# Side-chain changes in an antibody Fv against a deaminase-domain protein

The target is a CMP/dCMP-type deaminase domain-containing protein from Bacillales.

Target sequence (residues cited without a prefix): MRTDYCQKLKVKAVIYRGNRIVGAGTNRPINPCDGVQCHHDGHCINTVHAEAAALMEAGEKAQGAYMRVTHEPCHQCRKMIIAAGIKRVYFEHKKHDSLNELYKGDVEWLTS

Starting Fv (heavy chain H: and light chain L:, each numbered sequentially): VH: QITLKESGPTLVKPTQTLTLTCTVSGFSLRDHSVHWIRQPPGKALEWLGVIHKKGDTDYNAAFMSRLTITKDNSKNQVVLTMNNMDPVDTATYYCARQAPGDFGIDYWGQGTLVTVSS VL: DIQMTQSPSSLSASVGDRVTITCKASQDIKDFIAWYQQKPGKAPKLLIYDASTRFTGVPDRFSGSGYGTDFTFTISSLQPEDIATYFCQQFIGLPYTFGQGTKLEIK

Modelled complex:
Amino acid sequence: MRTDYCQKLKVKAVIYRGNRIVGAGTNRPINPCDGVQCHHDGHCINTVHAEAAALMEAGEKAQGAYMRVTHEPCHQCRKMIIAAGIKRVYFEHKKHDSLNELYKGDVEWLTS
Amino acid sequence: QITLKESGPTLVKPTQTLTLTCTVSGFSLRDHSVHWIRQPPGKALEWLGVIHKKGDTDYNAAFMSRLTITKDNSKNQVVLTMNNMDPVDTATYYCARQAPGDFGIDYWGQGTLVTVSS
Amino acid sequence: DIQMTQSPSSLSASVGDRVTITCKASQDIKDFIAWYQQKPGKAPKLLIYDASTRFTGVPDRFSGSGYGTDFTFTISSLQPEDIATYFCQQFIGLPYTFGQGTKLEIK
């Protein structure tokens, strides 16, 4: 059965400028997901991460904004968040990524 | 068992200040944000505000000039204070817990009806 | 603010019927929607979150679907204990906003 979202883990991200939503995303497959052909070596390869989708929607409005996300961003999303000029990221669940120590940037990373 | 319970006065006169206390059990206020929501009789629910785990707050712009939410983590209490009450503020007031790892609400208190009249 | 427009406002159905309630958001909320059941004089109870995920302990007859702006809540086979008001809520942004509710009665 195909769905509009990744079948392994739901992640949500929303970017705010003040109280205004400027971008939002969920980790969604590029192609319809069947839970089988989307995976390579135990990783889902068919999804855009929620953070990335939110950043793409926000565009330039992400500069100086803050992000709420359900799970700790991975190191690749951290790079995009830093590059976009996000100044605060709130996340609920820690998620192991040993490379995250390298990508703090000028961003406040807060457990919410 | 997760519970939230609202307590406070059920009758308030116009212009008075309403103070409601939400007492929680089965979870820590250090781990969950708590929201206040009200429902006027026969009308839709209205979100009032939230106090986050770290103690910072967000308020609905329609109410923020007269609304304060505070908490005491050690007493398991969240307090709503609403100034200058008016008969249109008559409603059932609920506190509710923010779901873990989610933006939504998972558990609600039973609510307390507050009537504002002379 | 994001408006949630719910329909119908009331509904009467027989035990065993399939019941469908809809919500429409005034802007794209992805799947950031929850559905609640509220019985008279009682706290609302979460049934469905993330558009389609059942909360712990919620019977299989309750389901939800949708993405973006148009959402559907379904009771596949109505039971007598399902008499309640049902409402949707967006949680993509503050202030959280709610549908006006659908009062469900058994005829």

All structures and binding outcomes here are computed predictions, and none has been measured.

## Step 1

Q: The starting Fv has no reliable modelled placement, so H:Gly101 in CDR-H3 has no assignable contacts. What does H:Gly101Arg do?

A: The modelled interface improves greatly, and the change is kept. H:Arg101 lies against target His71 and His93 and hydrogen-bonds to His93. Its long, polar side chain probably helps settle this Fv by reaching loop residues that glycine cannot cover.

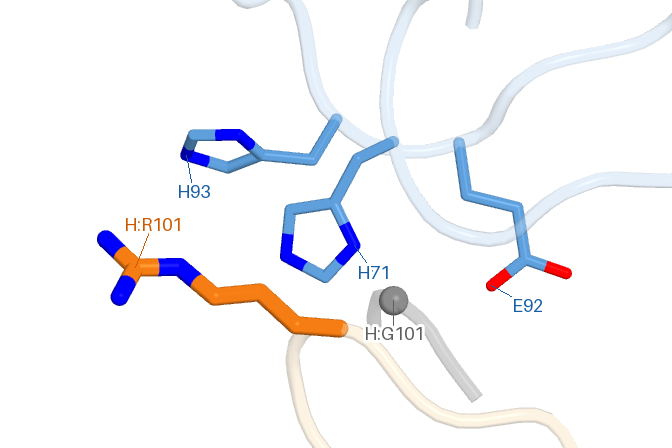
H:Gly101Arg near His71, Glu92 and His93, with the old side chain gray, the new one orange and target residues blue. Each close-up shows one of several predicted models, with close polar atoms joined by dashes; the discussion ignores those that don't recur across predictions.

## Step 2

Q: H:Asp56 in CDR-H2 has no lasting target contact, while L:Lys30 in CDR-L1 touches Ala24 and forms a salt bridge with helix residue Glu57. How does H:Asp56Trp + L:Lys30Tyr fare?

A: It comes out ahead in the prediction, and both changes carry forward. H:Trp56 rests on Tyr90 and Ser112, while L:Tyr30 touches Ala24 and hydrogen-bonds to Glu57. H:Lys53 and H:Lys54 gain backbone hydrogen bonds with Ser112, and H:Asp102 meets Lys12, although L:Phe32 leaves Thr26 and L:Phe91 eases off Lys12. The tryptophan ring may steady CDR-H2, but this step alone cannot divide the credit.

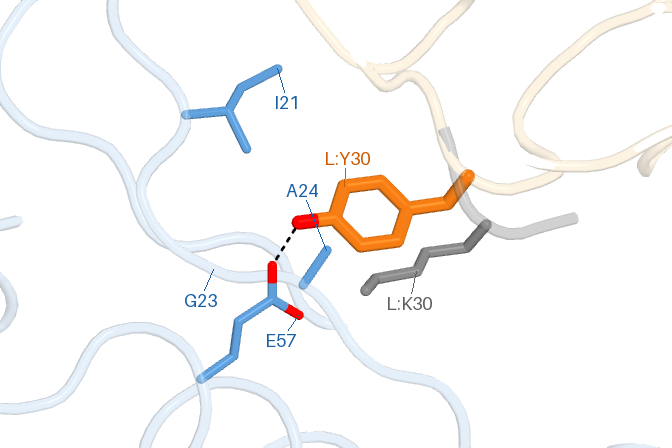
L:Lys30Tyr beside target Ile21, Gly23, Ala24 and Glu57.

## Step 3

Q: With H:Trp56 on Tyr90 and Ser112, and L:Tyr30 on Ala24 and Glu57, what follows from H:Trp56Phe + L:Tyr30Lys?

A: Predicted binding is about level, so the best design so far stands. H:Phe56 touches the same residues as tryptophan, L:Lys30 recovers its salt bridge, and L:Phe32 regains Thr26. This suggests that either ring serves at H:56 and that the previous gain owes little to the tyrosine.

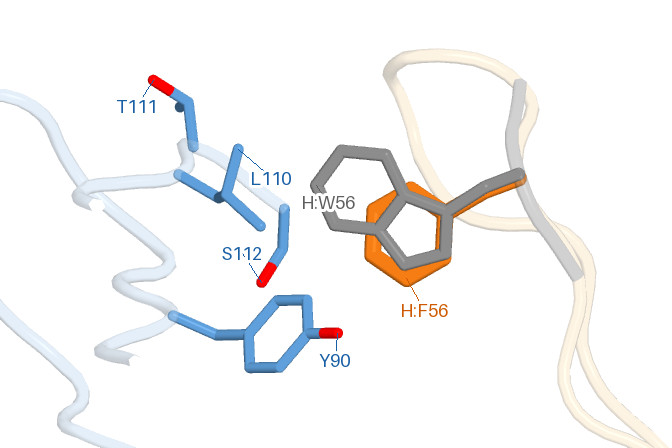
H:Trp56Phe beside target Tyr90, Leu110, Thr111 and Ser112.

## Step 4

Q: H:Arg101 lies against His71 and His93. What happens with H:Arg101Gly?

A: The variant is predicted to bind far more weakly and is set aside. Glycine offers only a backbone hydrogen bond to His93. In this design, side-chain contact with the histidines appears to provide important support.

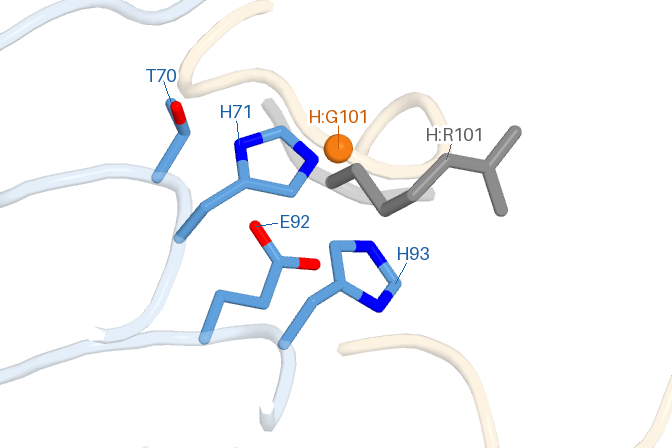
H:Arg101Gly with target Thr70, His71, Glu92 and His93.

## Step 5

Q: H:Phe103 in CDR-H3 nestles among Lys12, Arg68, Val69, Thr70 and Glu92. What is the effect of H:Phe103Asn?

A: The modelled interface deteriorates sharply, and phenylalanine stays. The Fv can no longer be placed reliably. A broad ring can cover the nonpolar portions of even charged residues, and the smaller, polar asparagine probably leaves that space poorly filled.

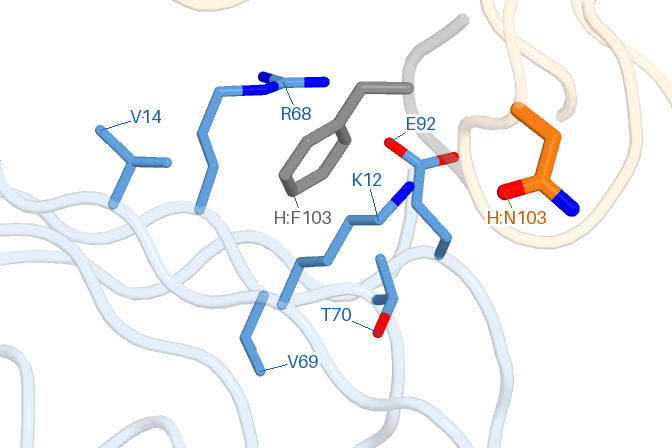
H:Phe103Asn, laid onto the earlier design's pose, among target Lys12, Arg68, Val69, Thr70 and Glu92.

## Step 6

Q: L:Phe32 in CDR-L1 covers strand residues Lys12 and Val14, and L:Asp50 in CDR-L2 forms salt bridges with Lys10 and Lys12. How does L:Phe32Leu + L:Asp50Gly compare?

A: It falls far behind in the prediction, and neither change is kept. No dependable binding arrangement emerges. Losing the ring, the negative charge or both could be responsible.

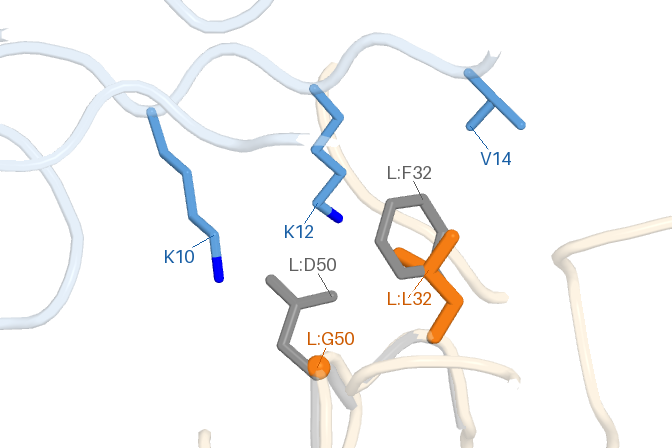
L:Phe32Leu + L:Asp50Gly, superimposed on the earlier design's pose, with target Lys10, Lys12 and Val14.

## Step 7

Q: H:Lys53 in CDR-H2 hydrogen-bonds to the backbones of Glu92 and Ser112, while L:Phe91 in CDR-L3 only grazes Lys12. What does H:Lys53Ser + L:Phe91Arg do?

A: By the model, this Fv is much less likely to bind, and it is dropped. Its position on the target is uncertain. Serine may be too short to reach Glu92, and arginine may repel Lys12, but the effects are not separated.

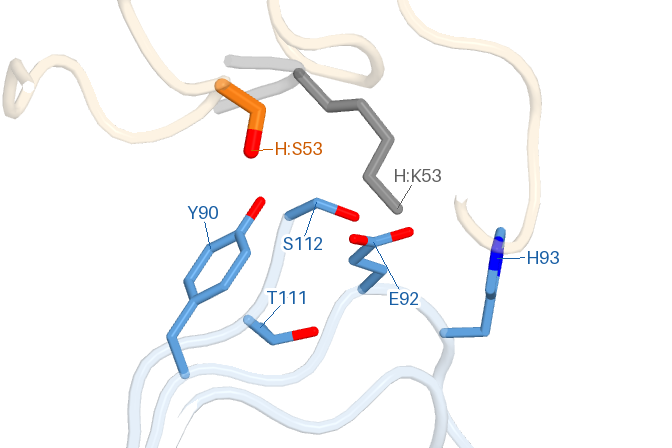
H:Lys53Ser near target Tyr90, Glu92, His93 and Ser112.

## Step 8

Q: L:Asp31 in CDR-L1 forms a salt bridge with loop residue Lys10. What comes of L:Asp31Leu?

A: The prediction hardly moves, and aspartate stays. Leucine gives up the salt bridge and leans on Thr26. The new contact may offset the loss, or this charge pair may contribute little.

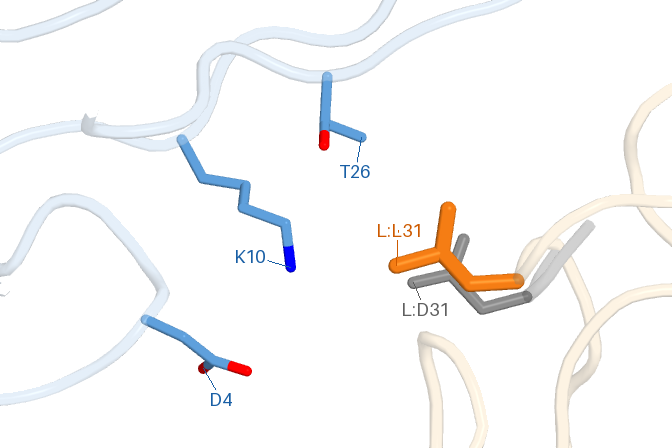
L:Asp31Leu with target Asp4, Lys10 and Thr26.

## Step 9

Q: H:Phe103 sits among Lys12, Arg68 to Thr70 and Glu92, and L:Asp50 pairs with Lys10 and Lys12. How does H:Phe103His + L:Asp50Trp fare?

A: Much weaker binding is predicted, so both changes are discarded. The model finds no convincing placement. Histidine is more polar than phenylalanine, while tryptophan puts uncharged bulk beside the target lysines, and either could disrupt the fit.

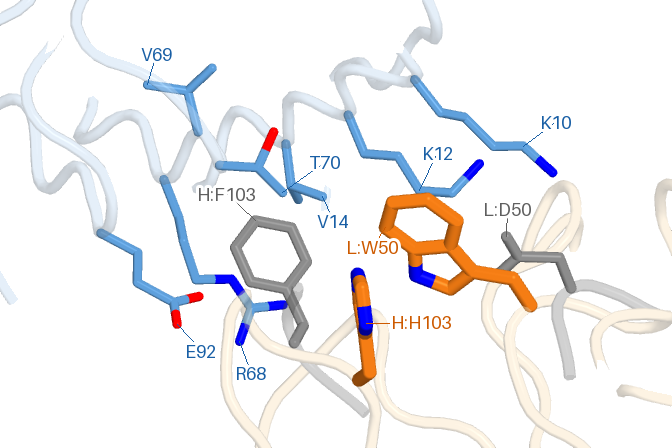
H:Phe103His + L:Asp50Trp among target Lys10, Lys12, Arg68, Thr70 and Glu92.

## Step 10

Q: H:Arg101 contacts His71 and His93, while L:Tyr30 touches Ala24 and hydrogen-bonds to Glu57. What happens with H:Arg101Gly + L:Tyr30Phe?

A: The pair comes out far behind in the prediction and is not kept. Glycine merely brushes the histidines and their neighbours, and L:Phe30 keeps its packing without the hydrogen bond. Lys12 gains contact with L:Phe91 but loses H:Asp102. Given step 4, removing the arginine could be explanation enough.

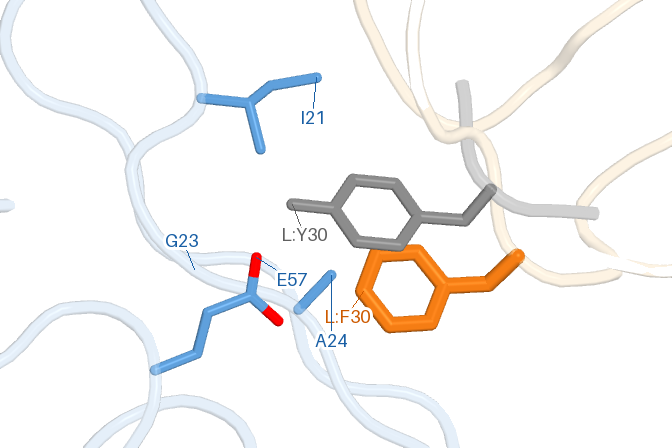
L:Tyr30Phe beside target Ile21, Gly23, Ala24 and Glu57.

## Step 11

Q: H:Arg101 spans His71 and His93, and L:Phe32 covers Lys12 and Val14. What is the effect of H:Arg101Leu + L:Phe32Tyr?

A: The modelled interface deteriorates, and the best design so far is unchanged. Leucine reaches His93 but not His71. L:Tyr32 preserves the ring's contacts, while H:Asp102 comes away from Lys12. Reduced coverage of the histidines is a plausible cause, though the added hydroxyl may also matter.

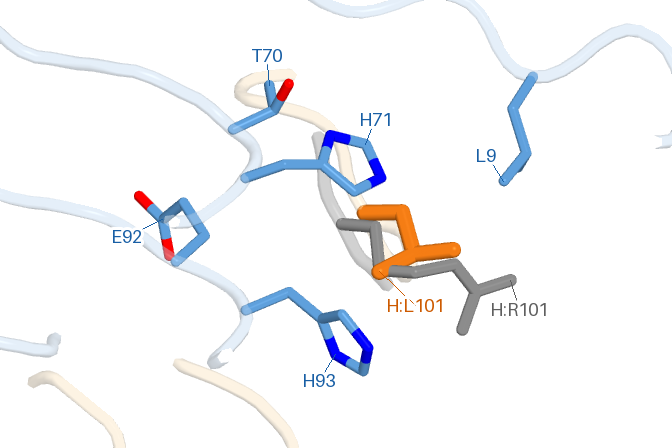
H:Arg101Leu near target Thr70, His71, Glu92 and His93.

## Step 12

Q: L:Phe32 rests on Lys12 and Val14, and L:Gly93 in CDR-L3 just skims Ile21. What follows from L:Phe32Pro + L:Gly93Lys?

A: Binding becomes far less likely, by the model, and neither change carries forward. There is no trustworthy arrangement to inspect. Adding proline and removing glycine both restrict the backbone, so altered loop shapes may compound the loss of the aromatic ring.

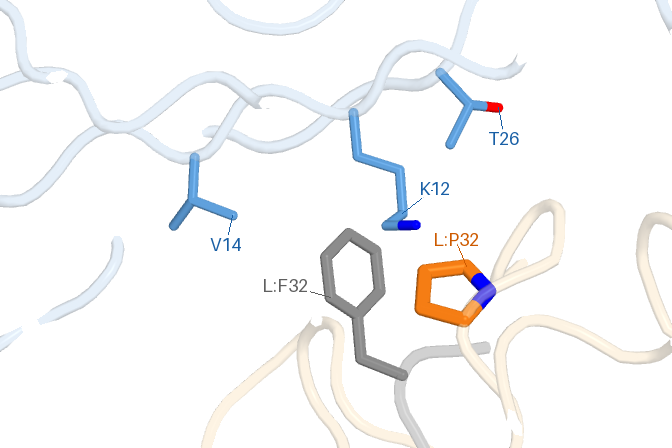
L:Phe32Pro with target Lys12, Val14 and Thr26.

## Step 13

Q: H:Asp58 in CDR-H2 has no consistent target partner, whereas H:Phe103 touches Lys12, Arg68 to Thr70 and Glu92. How does H:Asp58Ser + H:Phe103Gln compare?

A: It is predicted to bind much more weakly and is set aside. Its placement is unresolved. As in step 5, a polar amide at H:103 seems a poor substitute for phenylalanine, although a cost from the serine cannot be excluded.

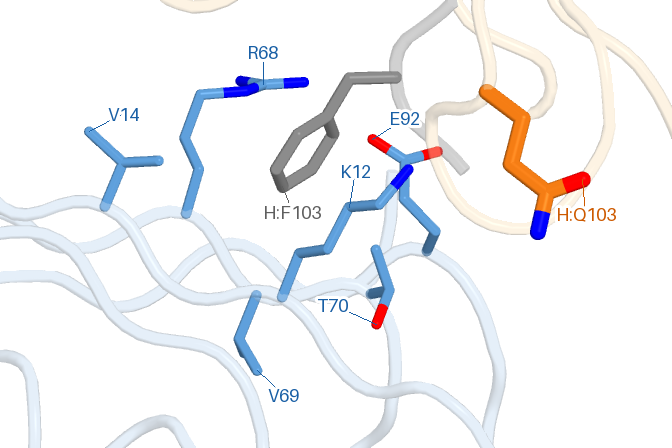
H:Phe103Gln, overlaid on the earlier design's pose, among target Lys12, Arg68, Val69, Thr70 and Glu92.

## Step 14

Q: L:Tyr30 contacts Ala24 and Glu57, while L:Leu94 in CDR-L3 makes no persistent target contact. What does L:Tyr30Lys + L:Leu94Tyr do?

A: The variant is predicted to bind more tightly and becomes the best design so far. L:Tyr94 lies against strand residue Arg68 and hydrogen-bonds to it. L:Lys30 keeps Ala24 and restores the Glu57 salt bridge, L:Phe32 reaches Thr26, and L:Phe91 settles on Lys12. Tyrosine plausibly suits Arg68 by offering a flat face and a polar tip, though both changes may contribute.

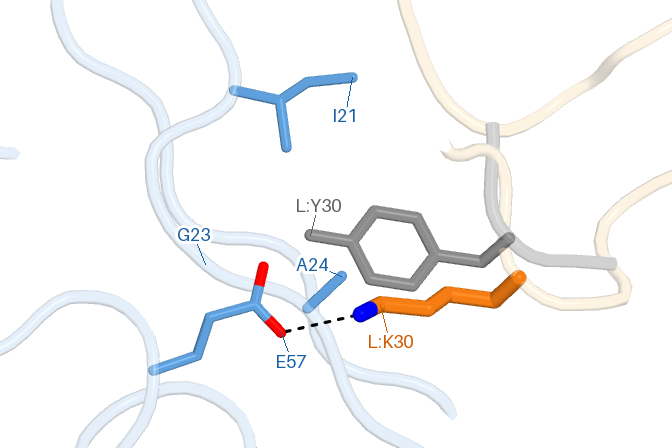
L:Tyr30Lys beside target Ile21, Gly23, Ala24 and Glu57.

## Step 15

Q: H:Trp56 now covers Tyr90, Thr111 and Ser112, and H:Arg101 still meets His71 and His93. What comes of H:Trp56Arg + H:Arg101Gly?

A: The prediction is essentially unchanged, and the pair is not adopted. H:Arg56 touches only Tyr90, glycine makes just glancing contact around the histidines, and H:Lys53 loses a salt bridge with Glu92. These contacts do not explain the tie. The need for H:Arg101 apparently depends on the rest of the design.

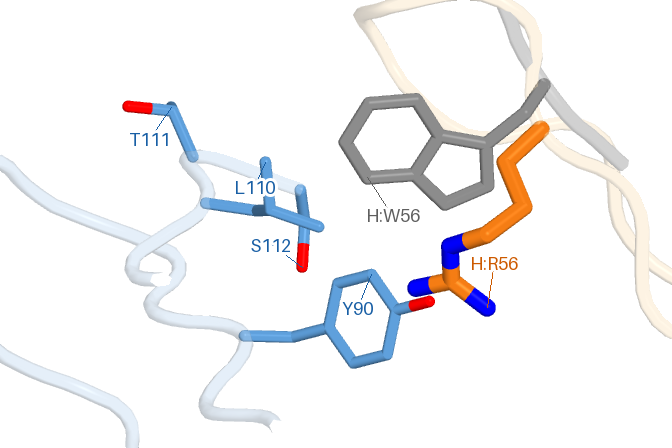
H:Trp56Arg beside target Tyr90, Leu110, Thr111 and Ser112.

## Step 16

Q: L:Tyr94 rests against Arg68 and hydrogen-bonds to it. What happens with L:Tyr94Val?

A: The modelled interface deteriorates greatly, so tyrosine stays. Valine finds no stable partner. H:Phe103 loses Arg68, and the salt bridges from H:Lys53 to Glu92 and H:Asp102 to Lys12 disappear. New contacts, H:Asp58 pairing with Arg68 and L:Ile92 touching Ala24, do not compensate. Tyrosine's reach to Arg68 probably supports the wider interface.

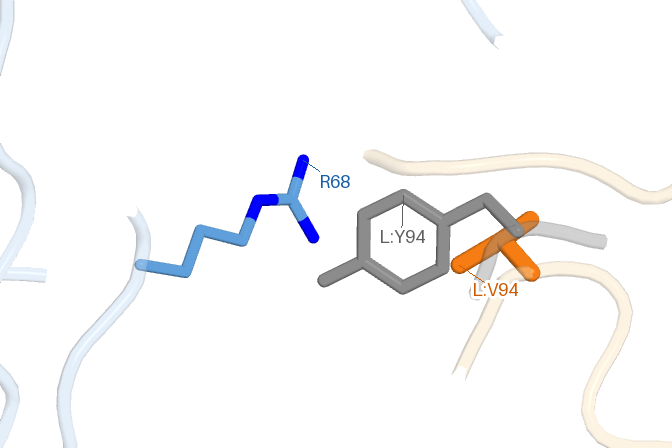
L:Tyr94Val next to target Arg68.

## Step 17

Q: L:Asp31 pairs with Lys10, and L:Phe32 covers Lys12, Val14 and Thr26. How does L:Asp31Glu + L:Phe32Trp fare?

A: It comes out far behind in the prediction and is dropped. Glutamate keeps the salt bridge, but tryptophan sits on Lys12 and Gly25. H:Lys53 loses its Glu92 salt bridge and Ser112 backbone bond, and H:Gln98 loses its hydrogen bond to Glu92. Meanwhile H:Asp58 pairs with Arg68, and the L:Phe91 backbone bonds to Lys12. The larger ring may shift the whole Fv, though it is not tested alone.

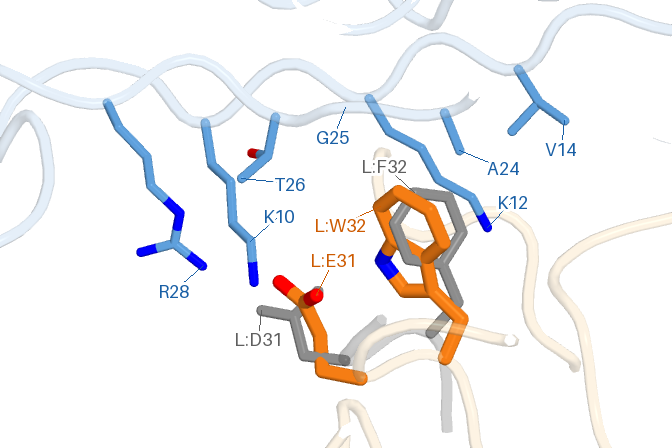
L:Asp31Glu + L:Phe32Trp among target Lys10, Lys12, Val14, Gly25 and Thr26.

## The overall best design

The step 14 design is the best overall and comes out far ahead of the start in the prediction, with a confidently modelled interface. It differs from the start by H:Asp56Trp + H:Gly101Arg + L:Leu94Tyr.

Final sequence: VH: QITLKESGPTLVKPTQTLTLTCTVSGFSLRDHSVHWIRQPPGKALEWLGVIHKKGWTDYNAAFMSRLTITKDNSKNQVVLTMNNMDPVDTATYYCARQAPRDFGIDYWGQGTLVTVSS VL: DIQMTQSPSSLSASVGDRVTITCKASQDIKDFIAWYQQKPGKAPKLLIYDASTRFTGVPDRFSGSGYGTDFTFTISSLQPEDIATYFCQQFIGYPYTFGQGTKLEIK

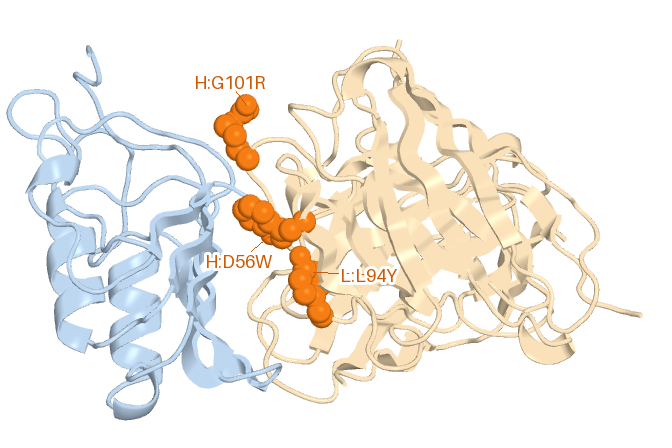
The final complex, with the target pale blue, the binder pale orange and side chains that differ from the start as orange spheres.

## What this target wants from a binder

The predictions favor aromatic side chains against the target's strands, with complementary charges around them. Single changes give the clearest support to H:Phe103, among Lys12, Arg68 and Glu92, and to L:Tyr94, against Arg68. Paired changes suggest tryptophan or phenylalanine at H:56 near Tyr90, and phenylalanine at L:32 over Lys12 and Val14. Arginine is favored at H:101, against His71 and His93, although glycine is tolerated in a design that also carries H:Arg56, L:Lys30 and L:Tyr94.

In the best model, L:Asp50 and H:Asp102 supply negative charge to the Lys10 and Lys12 patch, while H:Lys53 engages Glu92 and Ser112, though none is tested alone. There appears to be more freedom at L:30, which accepts lysine or tyrosine, and at L:31, which accepts aspartate or leucine.

The predictions disfavor polar replacements for H:Phe103 and a short aliphatic side chain at L:94. Every pair that replaces L:Phe32, L:Asp50 or H:Lys53 also falls behind, so even conservative changes at those positions call for caution.